The target is methylated-DNA-[protein]-cysteine S-methyltransferase from Sphingomonadaceae, possibly a single domain of it.

Target sequence: MTCHIIASPVGAIAISASDDALQSIRMLGASAEPDATDHPLLSEAARQITAYFEGRLQDYDLPLEPASTKRGNELRAAVIAIPYGEAASYGEVARRADSGPRAIGRVCSHNPLPLVVPCHRVIAAGGKIGYYSGGEGIPTKRYLLIHENKQEASQWAA

Starting binder: PSAEERRQAALSALRMAYGHLLYMLVLTEDSLASRAENGAPDEEKDRRDREMIAYNQREMEITQSLIDALQ

In silico complex, binder last:
């Protein structure tokens, strides 16, 4: 496992990978010194995450370490399928994956790859923002939703 | 670096600055709203937060204009 730290609008982000797959993304919250890497996958992941925050990338193309079960990968795929700039309720995502909202909630709360697996796009019933386990929590989720769809920014205002 | 490389570096820096301004604005709005919701308003801190929100909004407009000019 190799780690790389990059700067972002939401503070330092640590990314880790094996030789072949991205393993984790952690929003560290406090500013930390970006470092350098010669790891090809970490370099490419850093490029895509930076492009995302710059508004230049909507869809990631990165190899991800699979979830531990086939079902976990199916549920993760349902979250990934939520388009950039859109949101879906836990129930809506669950229905698409022939599952229940609690199972989607667990996928989101144990998501090792935030941003790339876009659990911030999964919201509570009635259009309410819900919970978020990354960064500063709900404010970080609100930021990500606004970033992806500035025309609807007022929908997510505090 | 080429002229194009310099242009792209400037765009990257501006886009990241815009993102940071927006994030700080969102965090400040949340703090202000949370104090009001919890019945713990603080007149001086609320005033400073509203001033920071207005400042960040203006800086975001300026930053966006610079991005538009370089695109």
């Amino acid at each position: 496992m190799t780690c790389h730290i990059i700067a972002s609008p939401v503070g330092a982000i640590a990314i880790s990978a094996s030789d072949d797959a991205l393993q984790s993304i952690r929003m560290l919250g406090a500013s930390a010194e970006p470092d350098a890497t010669d790891h090809p996958l970490l370099s490419e992941a850093a490029r895509q995450i930076t492009a995302y925050f710059e508004g230049r990338l909507q869809d990631y193309d990165l190899p991800l370490e699979p979830a531990s079960t086939k079902r976990g990968n199916e549920l993760r795929a349902a979250v990934i399928a939520i388009p950039y700039g859109e949101a879906a309720s836990y129930g809506e995502v669950a229905r698409r994956a022939d599952s229940g909202p609690r199972a989607i909630g667990r996928v989101c709360s144990h998501n090792p790859l935030p941003l790339v697996v876009p659990c911030h796009r999964v919201i509570a019933a009635g259009g309410k923002i819900g919970y978020y386990s990354g960064g500063e929590g709900i404010p970080t989720k609100r930021y990500l939703l606004i970033h992806e769809n500035k025309q609807e920014a007022s929908q997510w205002a505090a | 670096p080429s002229a194009e490389e310099r242009r792209q570096a400037a765009l990257s820096a501006l886009r990241m600055a815009y993102g940071h301004l927006l994030y700080m604005l969102v965090l400040t709005e949340d703090s202000l709203a949370s104090r009001a919701e919890n019945g713990a308003p603080d007149e001086e801190k609320d005033r400073r937060d509203r001033e920071m929100i207005a400042y960040n909004q203006r800086e975001m407009e300026i930053t966006q204009s610079l991005i538009d000019a370089l695109q």

All structures here, and the effect of every sequence change, come from computed predictions rather than measurements.

## Y23Q and E29V

What happens when Y23Q and E29V are made in the starting binder, the first parent? Its Tyr23 lies against target Val10, Thr140 and Tyr143 and hydrogen-bonds to Thr140, while its Glu29 only grazes target Ala158.

Predicted affinity decreases sharply, and the mutant has no reliable placement on the target. Glutamine can hydrogen-bond but lacks the broad aromatic face, which may be the greater loss.

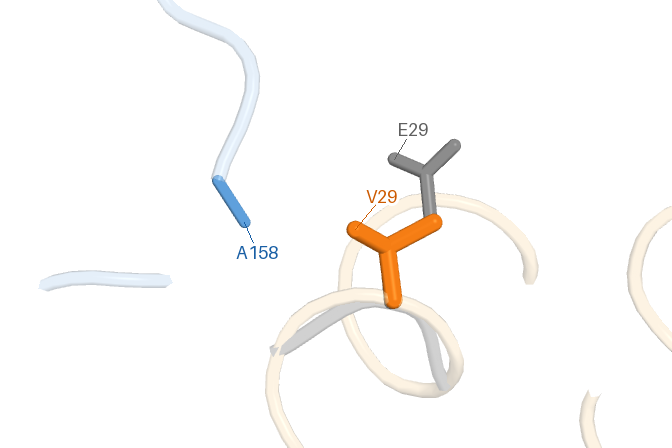
E29V near target Ala158, with the old side chain gray, the new one orange and target residues blue. Throughout, dashed lines are the polar contacts of just the one model drawn; the text counts only contacts that most of the models share.

## G19V and V26I

Is there room for G19V and V26I? Binder Gly19 brushes target Pro9 and Tyr143, and binder Val26 rests on target Pro139, Arg142 and Tyr143.

The pair is computed to be very unfavorable, leaving the binding mode uncertain. Both changes add bulk facing target Tyr143, so either could hold the binder's first helix away from the surface.

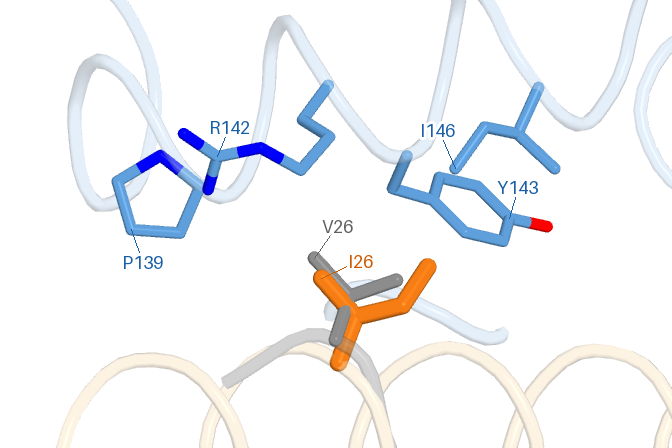
V26I with target Pro139, Arg142, Tyr143 and Ile146.

## G19A and L21Y

How do G19A and L21Y fare? Binder Gly19 hardly reaches target Pro9 and Tyr143, and binder Leu21 has no lasting contact with the target.

This mutant comes out ahead in the prediction and becomes the parent. Ala19 packs against target Pro9, and its backbone hydrogen-bonds to target Tyr143; Tyr21 stays clear of the interface. A methyl group probably fills a small gap while steadying the helix, although neither change is tested alone.

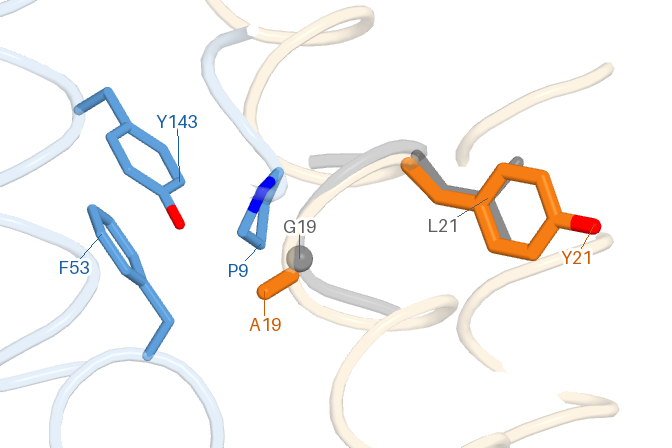
G19A and L21Y with target Pro9, Phe53 and Tyr143.

## E4D and D30S

What do E4D and D30S do to the new parent? Binder Glu4 is off the interface, whereas binder Asp30 sits on target Pro139 and forms a salt bridge with target Arg142.

They are predicted to destabilize the complex greatly, and no dependable arrangement emerges. Serine gives up the charge pairing, and aspartate suits helices less than glutamate does, but their effects cannot be separated here.

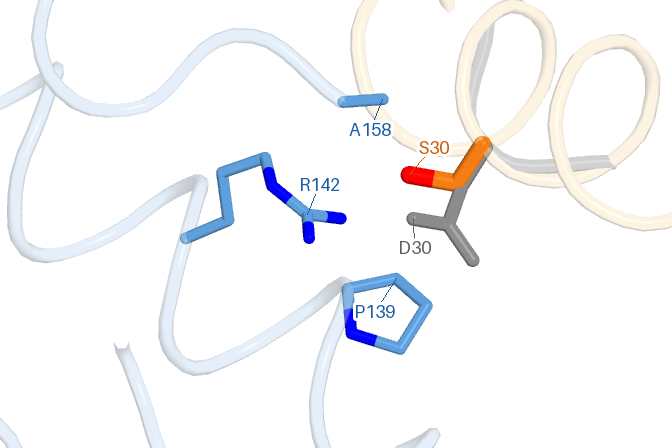
D30S with target Pro139, Arg142 and Ala158.

## D30S and E61A

Does D30S behave differently alongside E61A? Binder Asp30 touches target Pro139 and pairs with target Arg142; Glu61, in the binder's second helix, makes no steady target contact.

The mutant is expected to be a much weaker binder, with an unresolved position on the target. Both changes remove negative charge, though whether that causes the drop is unclear.

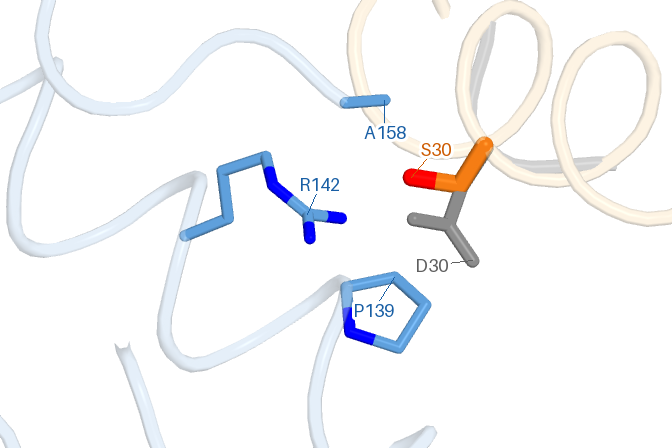
D30S beside target Pro139, Arg142 and Ala158.

## R15E and M16L

What follows from R15E and M16L? Binder Arg15 leans on target Glu54, close to the like charge of target Arg56. Binder Met16 contacts target Pro9, Thr50 and Glu54.

Predicted affinity decreases steeply, and the model cannot settle on a complex. Glutamate might suit target Arg56 but could repel target Glu54, and branched leucine may not follow the path of flexible methionine.

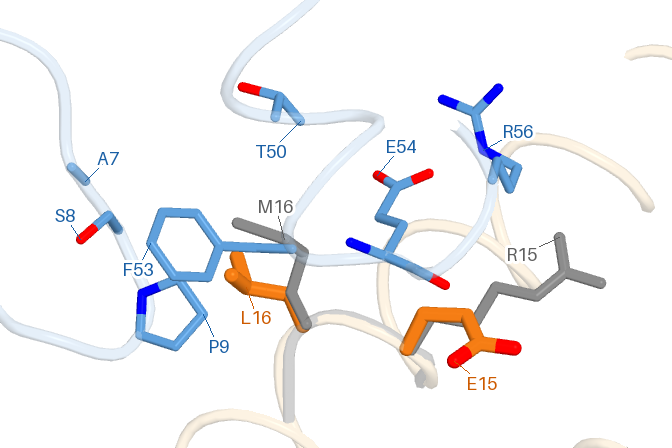
R15E and M16L with target Pro9, Thr50, Phe53, Glu54 and Arg56.

## D30S and E44G

What if D30S comes with E44G? Binder Asp30 meets target Pro139 and Arg142, while Glu44, in the binder's second helix, is away from the interface.

This combination falls far behind in the prediction and yields no trustworthy docking. Glycine could loosen the second helix, a possible cost separate from any change beside target Arg142.

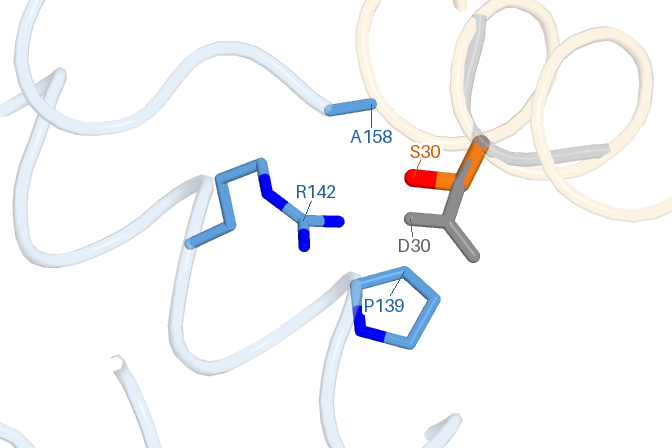
D30S and nearby target Pro139, Arg142 and Ala158.

## M16R and A19T

How does the interface respond to M16R and A19T? Binder Met16 covers target Pro9, Thr50 and Glu54. Binder Ala19 shares Pro9 and bonds through its backbone to target Tyr143.

The changes are computed to be strongly unfavorable, with no clear bound structure. Arginine could pair with target Glu54 but brings charge to a partly nonpolar patch. Threonine, branched like valine, may crowd position 19.

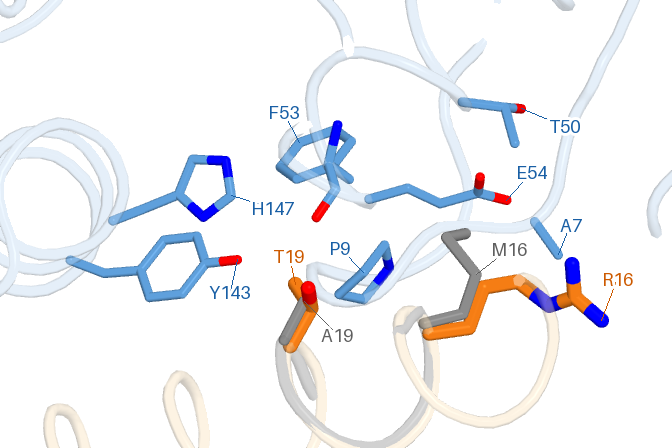
M16R and A19T with target Pro9, Thr50, Phe53, Glu54 and Tyr143.

## A19E and H20N

What is the effect of A19E and H20N? Both old binder residues rest on target Pro9. The Ala19 backbone hydrogen-bonds to target Tyr143, and His20 to the Pro9 backbone.

A far weaker binder is expected, and its placement is doubtful. Glutamate would probably bury a charge in a tight space, while asparagine may not reproduce the histidine ring's reach and packing.

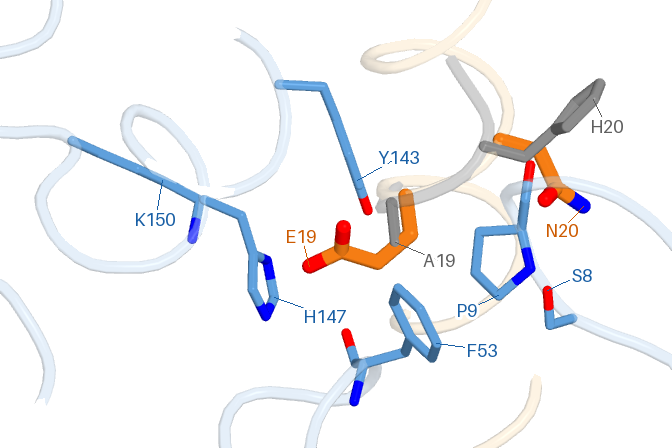
A19E and H20N with target Ser8, Pro9, Phe53 and Tyr143.

## Y23L and A33L

How do two leucines, Y23L and A33L, perform? Binder Tyr23 spans target Val10, Thr140 and Tyr143, hydrogen-bonding to Thr140. Binder Ala33 just reaches target Ala158.

The mutant lands far behind in the prediction, without a credible pose. Leucine keeps position 23 hydrophobic but loses both ring and hydroxyl. Together with the glutamine mutant, this suggests a preference for tyrosine, though each carries a second change.

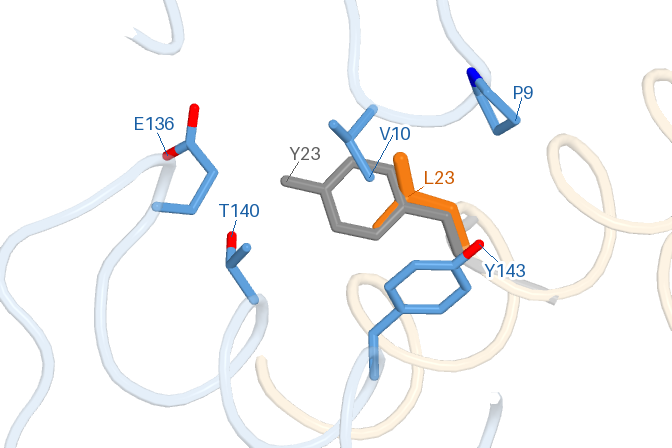
Y23L with target Pro9, Val10, Glu136, Thr140 and Tyr143.

## V26L and E29S

What comes of V26L and E29S? Binder Val26 nestles against target Arg142 and Tyr143, and binder Glu29 skims target Ala158.

Predicted affinity decreases greatly, and the new contacts cannot be read reliably. Leucine, like isoleucine, may be too large for position 26; serine could also weaken the helix.

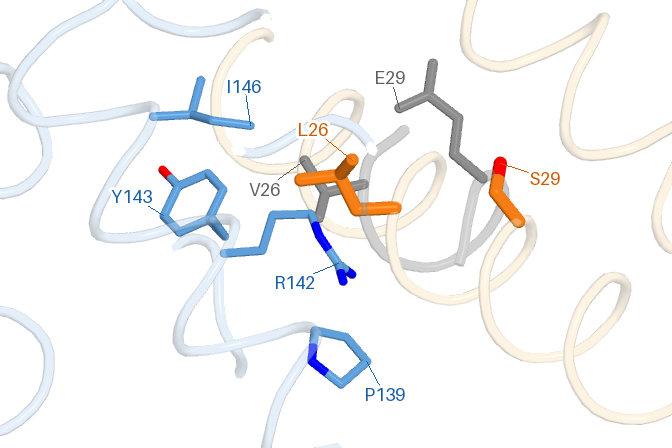
V26L and E29S with target Pro139, Arg142, Tyr143 and Ile146.

## A19G and V26D

What about A19G with V26D? Binder Ala19 touches target Pro9 and bonds to target Tyr143, and binder Val26 lies on target Arg142 and Tyr143.

The pair is predicted to destabilize the complex severely, leaving no convincing fit. Glycine removes the methyl group against Pro9. Aspartate, despite the nearby arginine, probably makes a poor replacement for a nonpolar contact with the tyrosine ring.

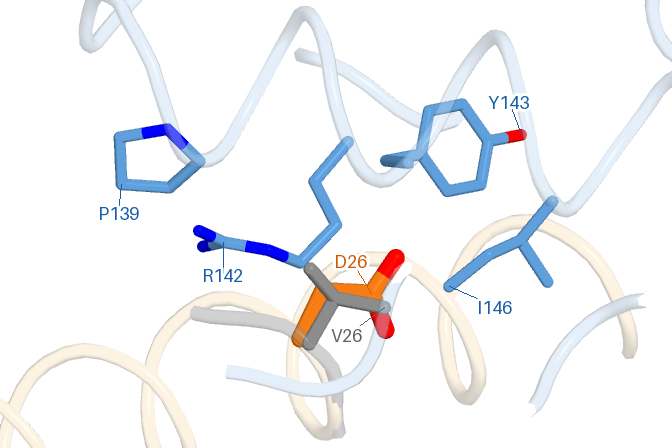
V26D with target Pro139, Arg142, Tyr143 and Ile146.

## L22E and D30M

What happens when L22E adds a charge and D30M removes one? Binder Leu22 packs against target Tyr143, Ile146 and His147; binder Asp30 contacts target Pro139 and Arg142.

The exchange is computed to be highly unfavorable, and the binder's position is uncertain. Glutamate likely suits the largely nonpolar patch badly, and methionine offers Arg142 no good hydrogen-bond partner.

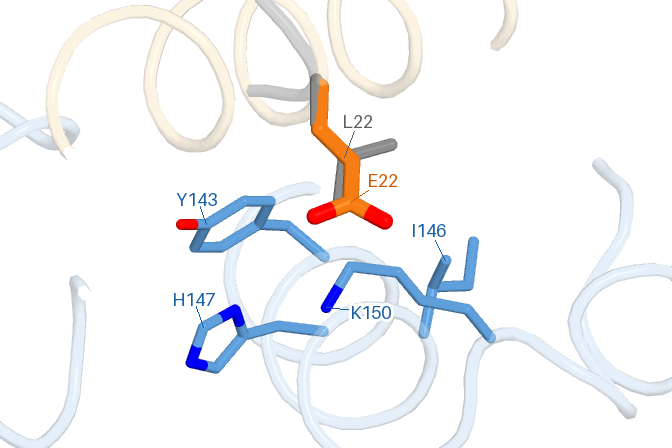
L22E with target Tyr143, Ile146, His147 and Lys150.

## A19G and D30H

How does A19G combine with D30H? Binder Ala19 meets target Pro9 and Tyr143, while binder Asp30 lies over target Pro139 and pairs with target Arg142.

This mutant is expected to bind much more weakly, and no firm pose is found. Besides the lost methyl group at position 19, histidine may be too bulky beside Arg142.

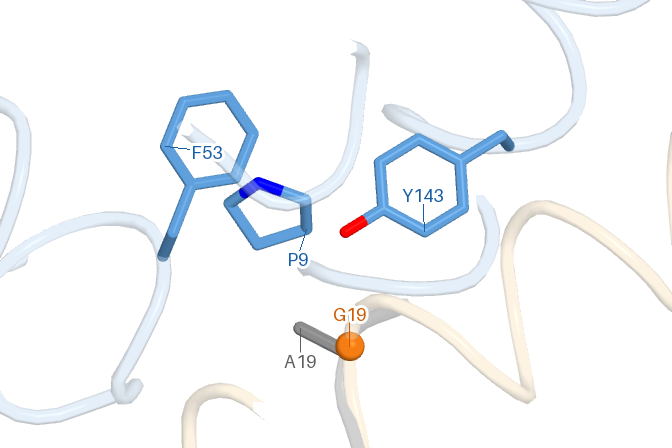
A19G with target Pro9, Phe53 and Tyr143.

## D30S and E59M

What does D30S do together with E59M? Binder Asp30 has its contact with target Pro139 and salt bridge to target Arg142. Glu59, in the binder's second helix, has no steady target contact.

Predicted affinity increases greatly, and this mutant becomes the parent. Ser30 still rests on Pro139 and hydrogen-bonds to Arg142, so the salt bridge is dispensable here. Met59 stays off the target, while binder Met16 gains contact with target Phe53.

Since D30S comes out far behind with three other partners, the accompanying change evidently matters. Met59 might improve packing within the binder, but the contacts do not explain the size of the gain.

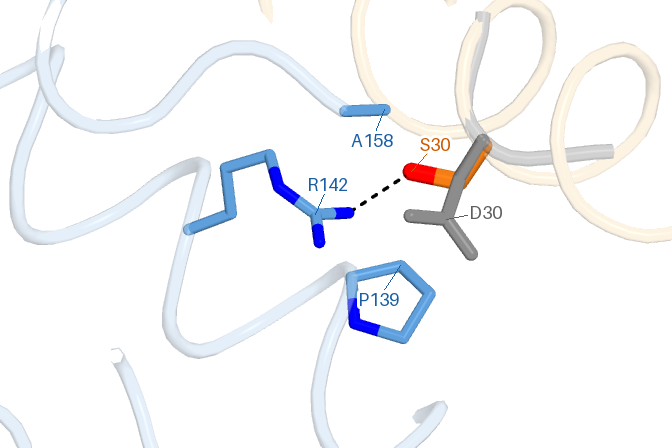
D30S shown with target Pro139, Arg142 and Ala158.

## Y18E and E29A

How does this parent take Y18E and E29A? Binder Tyr18 lies along target Lys150, and binder Glu29 has only a glancing contact with target Ala158.

The mutant comes out far behind in the prediction. Neither new residue keeps a steady target contact, the binder shifts, and its Ala19 backbone loses the hydrogen bond to target Tyr143. An aromatic ring against the lysine may brace the helix better than an opposite charge does.

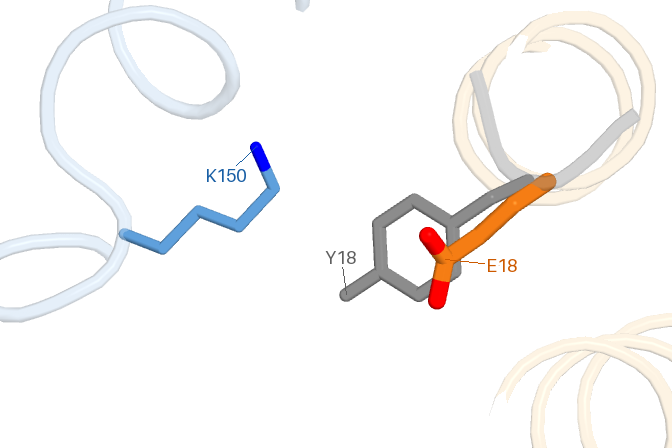
Y18E with target Lys150.

## R15L and A33P

What results from R15L and A33P? Binder Arg15 contacts target Glu54 near target Arg56, and binder Ala33 now rests on target Ala158.

These changes are predicted to destabilize the complex heavily, and its geometry becomes unreliable. Leucine removes the like charge near Arg56 but also any attraction to Glu54. Proline could disrupt the binder's first helix.

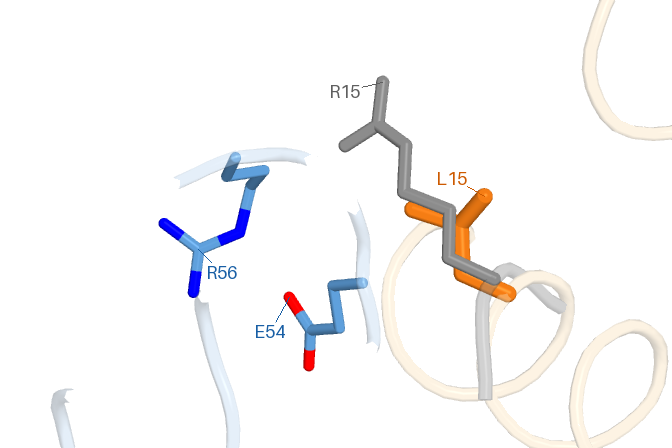
R15L with target Glu54 and Arg56.

## S12K and A19M

How do the longer side chains of S12K and A19M fare? Binder Ser12 hydrogen-bonds to target Glu54, and binder Ala19 fits against target Pro9 and Tyr143.

Predicted affinity decreases by a wide margin, with no well-defined complex. Lysine could pair with Glu54 but may overshoot where serine fits, and methionine probably overfills position 19.

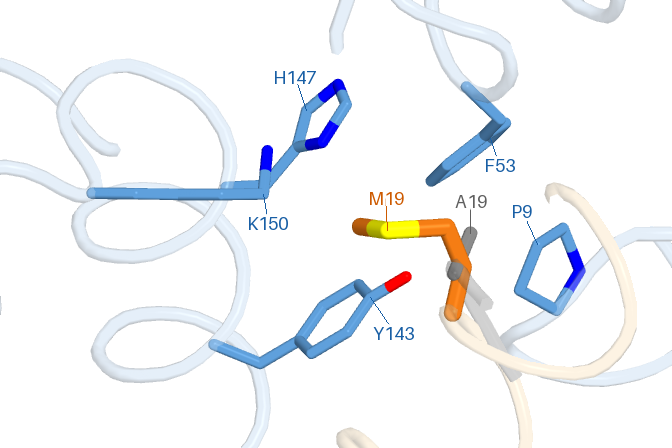
A19M with target Pro9, Phe53, Tyr143, His147 and Lys150.

## A19M and E29V

And what if A19M accompanies E29V? Binder Ala19 packs on target Pro9 and bonds to target Tyr143, while binder Glu29 scarcely meets target Ala158.

The result is computed to be very unfavorable, and the binding mode is unresolved. Methionine again suggests crowding at position 19, though valine also appears in an earlier unfavorable mutant and may contribute.

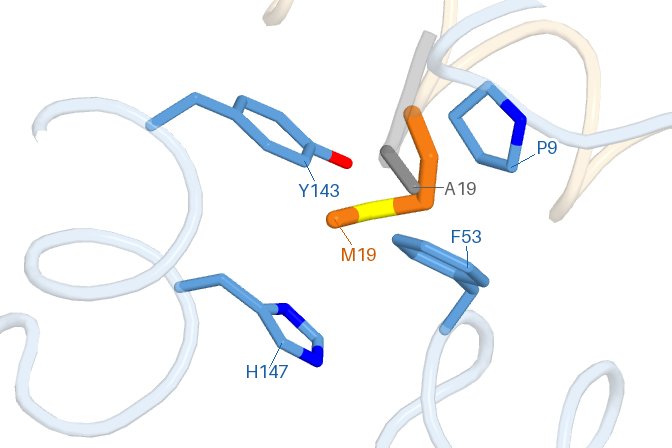
A19M with target Pro9, Phe53, Tyr143 and His147.

## What the predictions favor

The best design carries G19A, L21Y, D30S and E59M. It is expected to be a much stronger binder than the start, and its interface is predicted with confidence.

Final binder: PSAEERRQAALSALRMAYAHYLYMLVLTESSLASRAENGAPDEEKDRRDREMIAYNQRMMEITQSLIDALQ

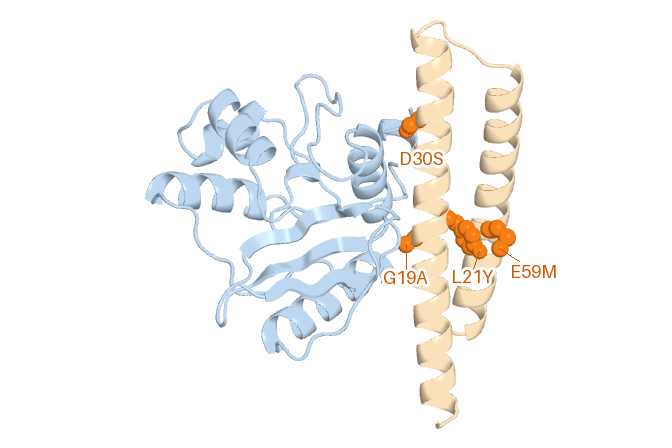
The final complex, with the target pale blue, the binder pale orange and side chains that differ from the start as orange spheres.

The predictions favor a binder whose first helix lies across the target's Pro9 loop and the helix bearing Tyr143. Because changes come in pairs, each preference is an inference.

At the center, binder position 19 appears to need alanine, small enough to fit against target Pro9 and let the backbone bond to target Tyr143. Around it, the favored binder residues are flexible Met16 on target Pro9, Thr50, Phe53 and Glu54; His20 bonding to the Pro9 backbone; nonpolar Leu22 on target Tyr143, Ile146 and His147; aromatic Tyr23 bonding to target Thr140; and compact Val26 on target Arg142 and Tyr143.

At the edges, binder Ser12 and Arg15 meet target Glu54, binder Tyr18 lies along target Lys150, and binder Leu27, never varied, covers target Glu136 and Pro139. Binder position 30 suits a small polar partner for target Arg142: aspartate, or serine when accompanied by Met59.

The predictions argue against anything larger than alanine at binder position 19 or valine at 26, charges at 16, 19, 22 or 26, loss of the rings at 18 and 23, and glycine or proline introduced into the helices. Residues away from the target also deserve care, since the same interface change can fare very differently depending on them.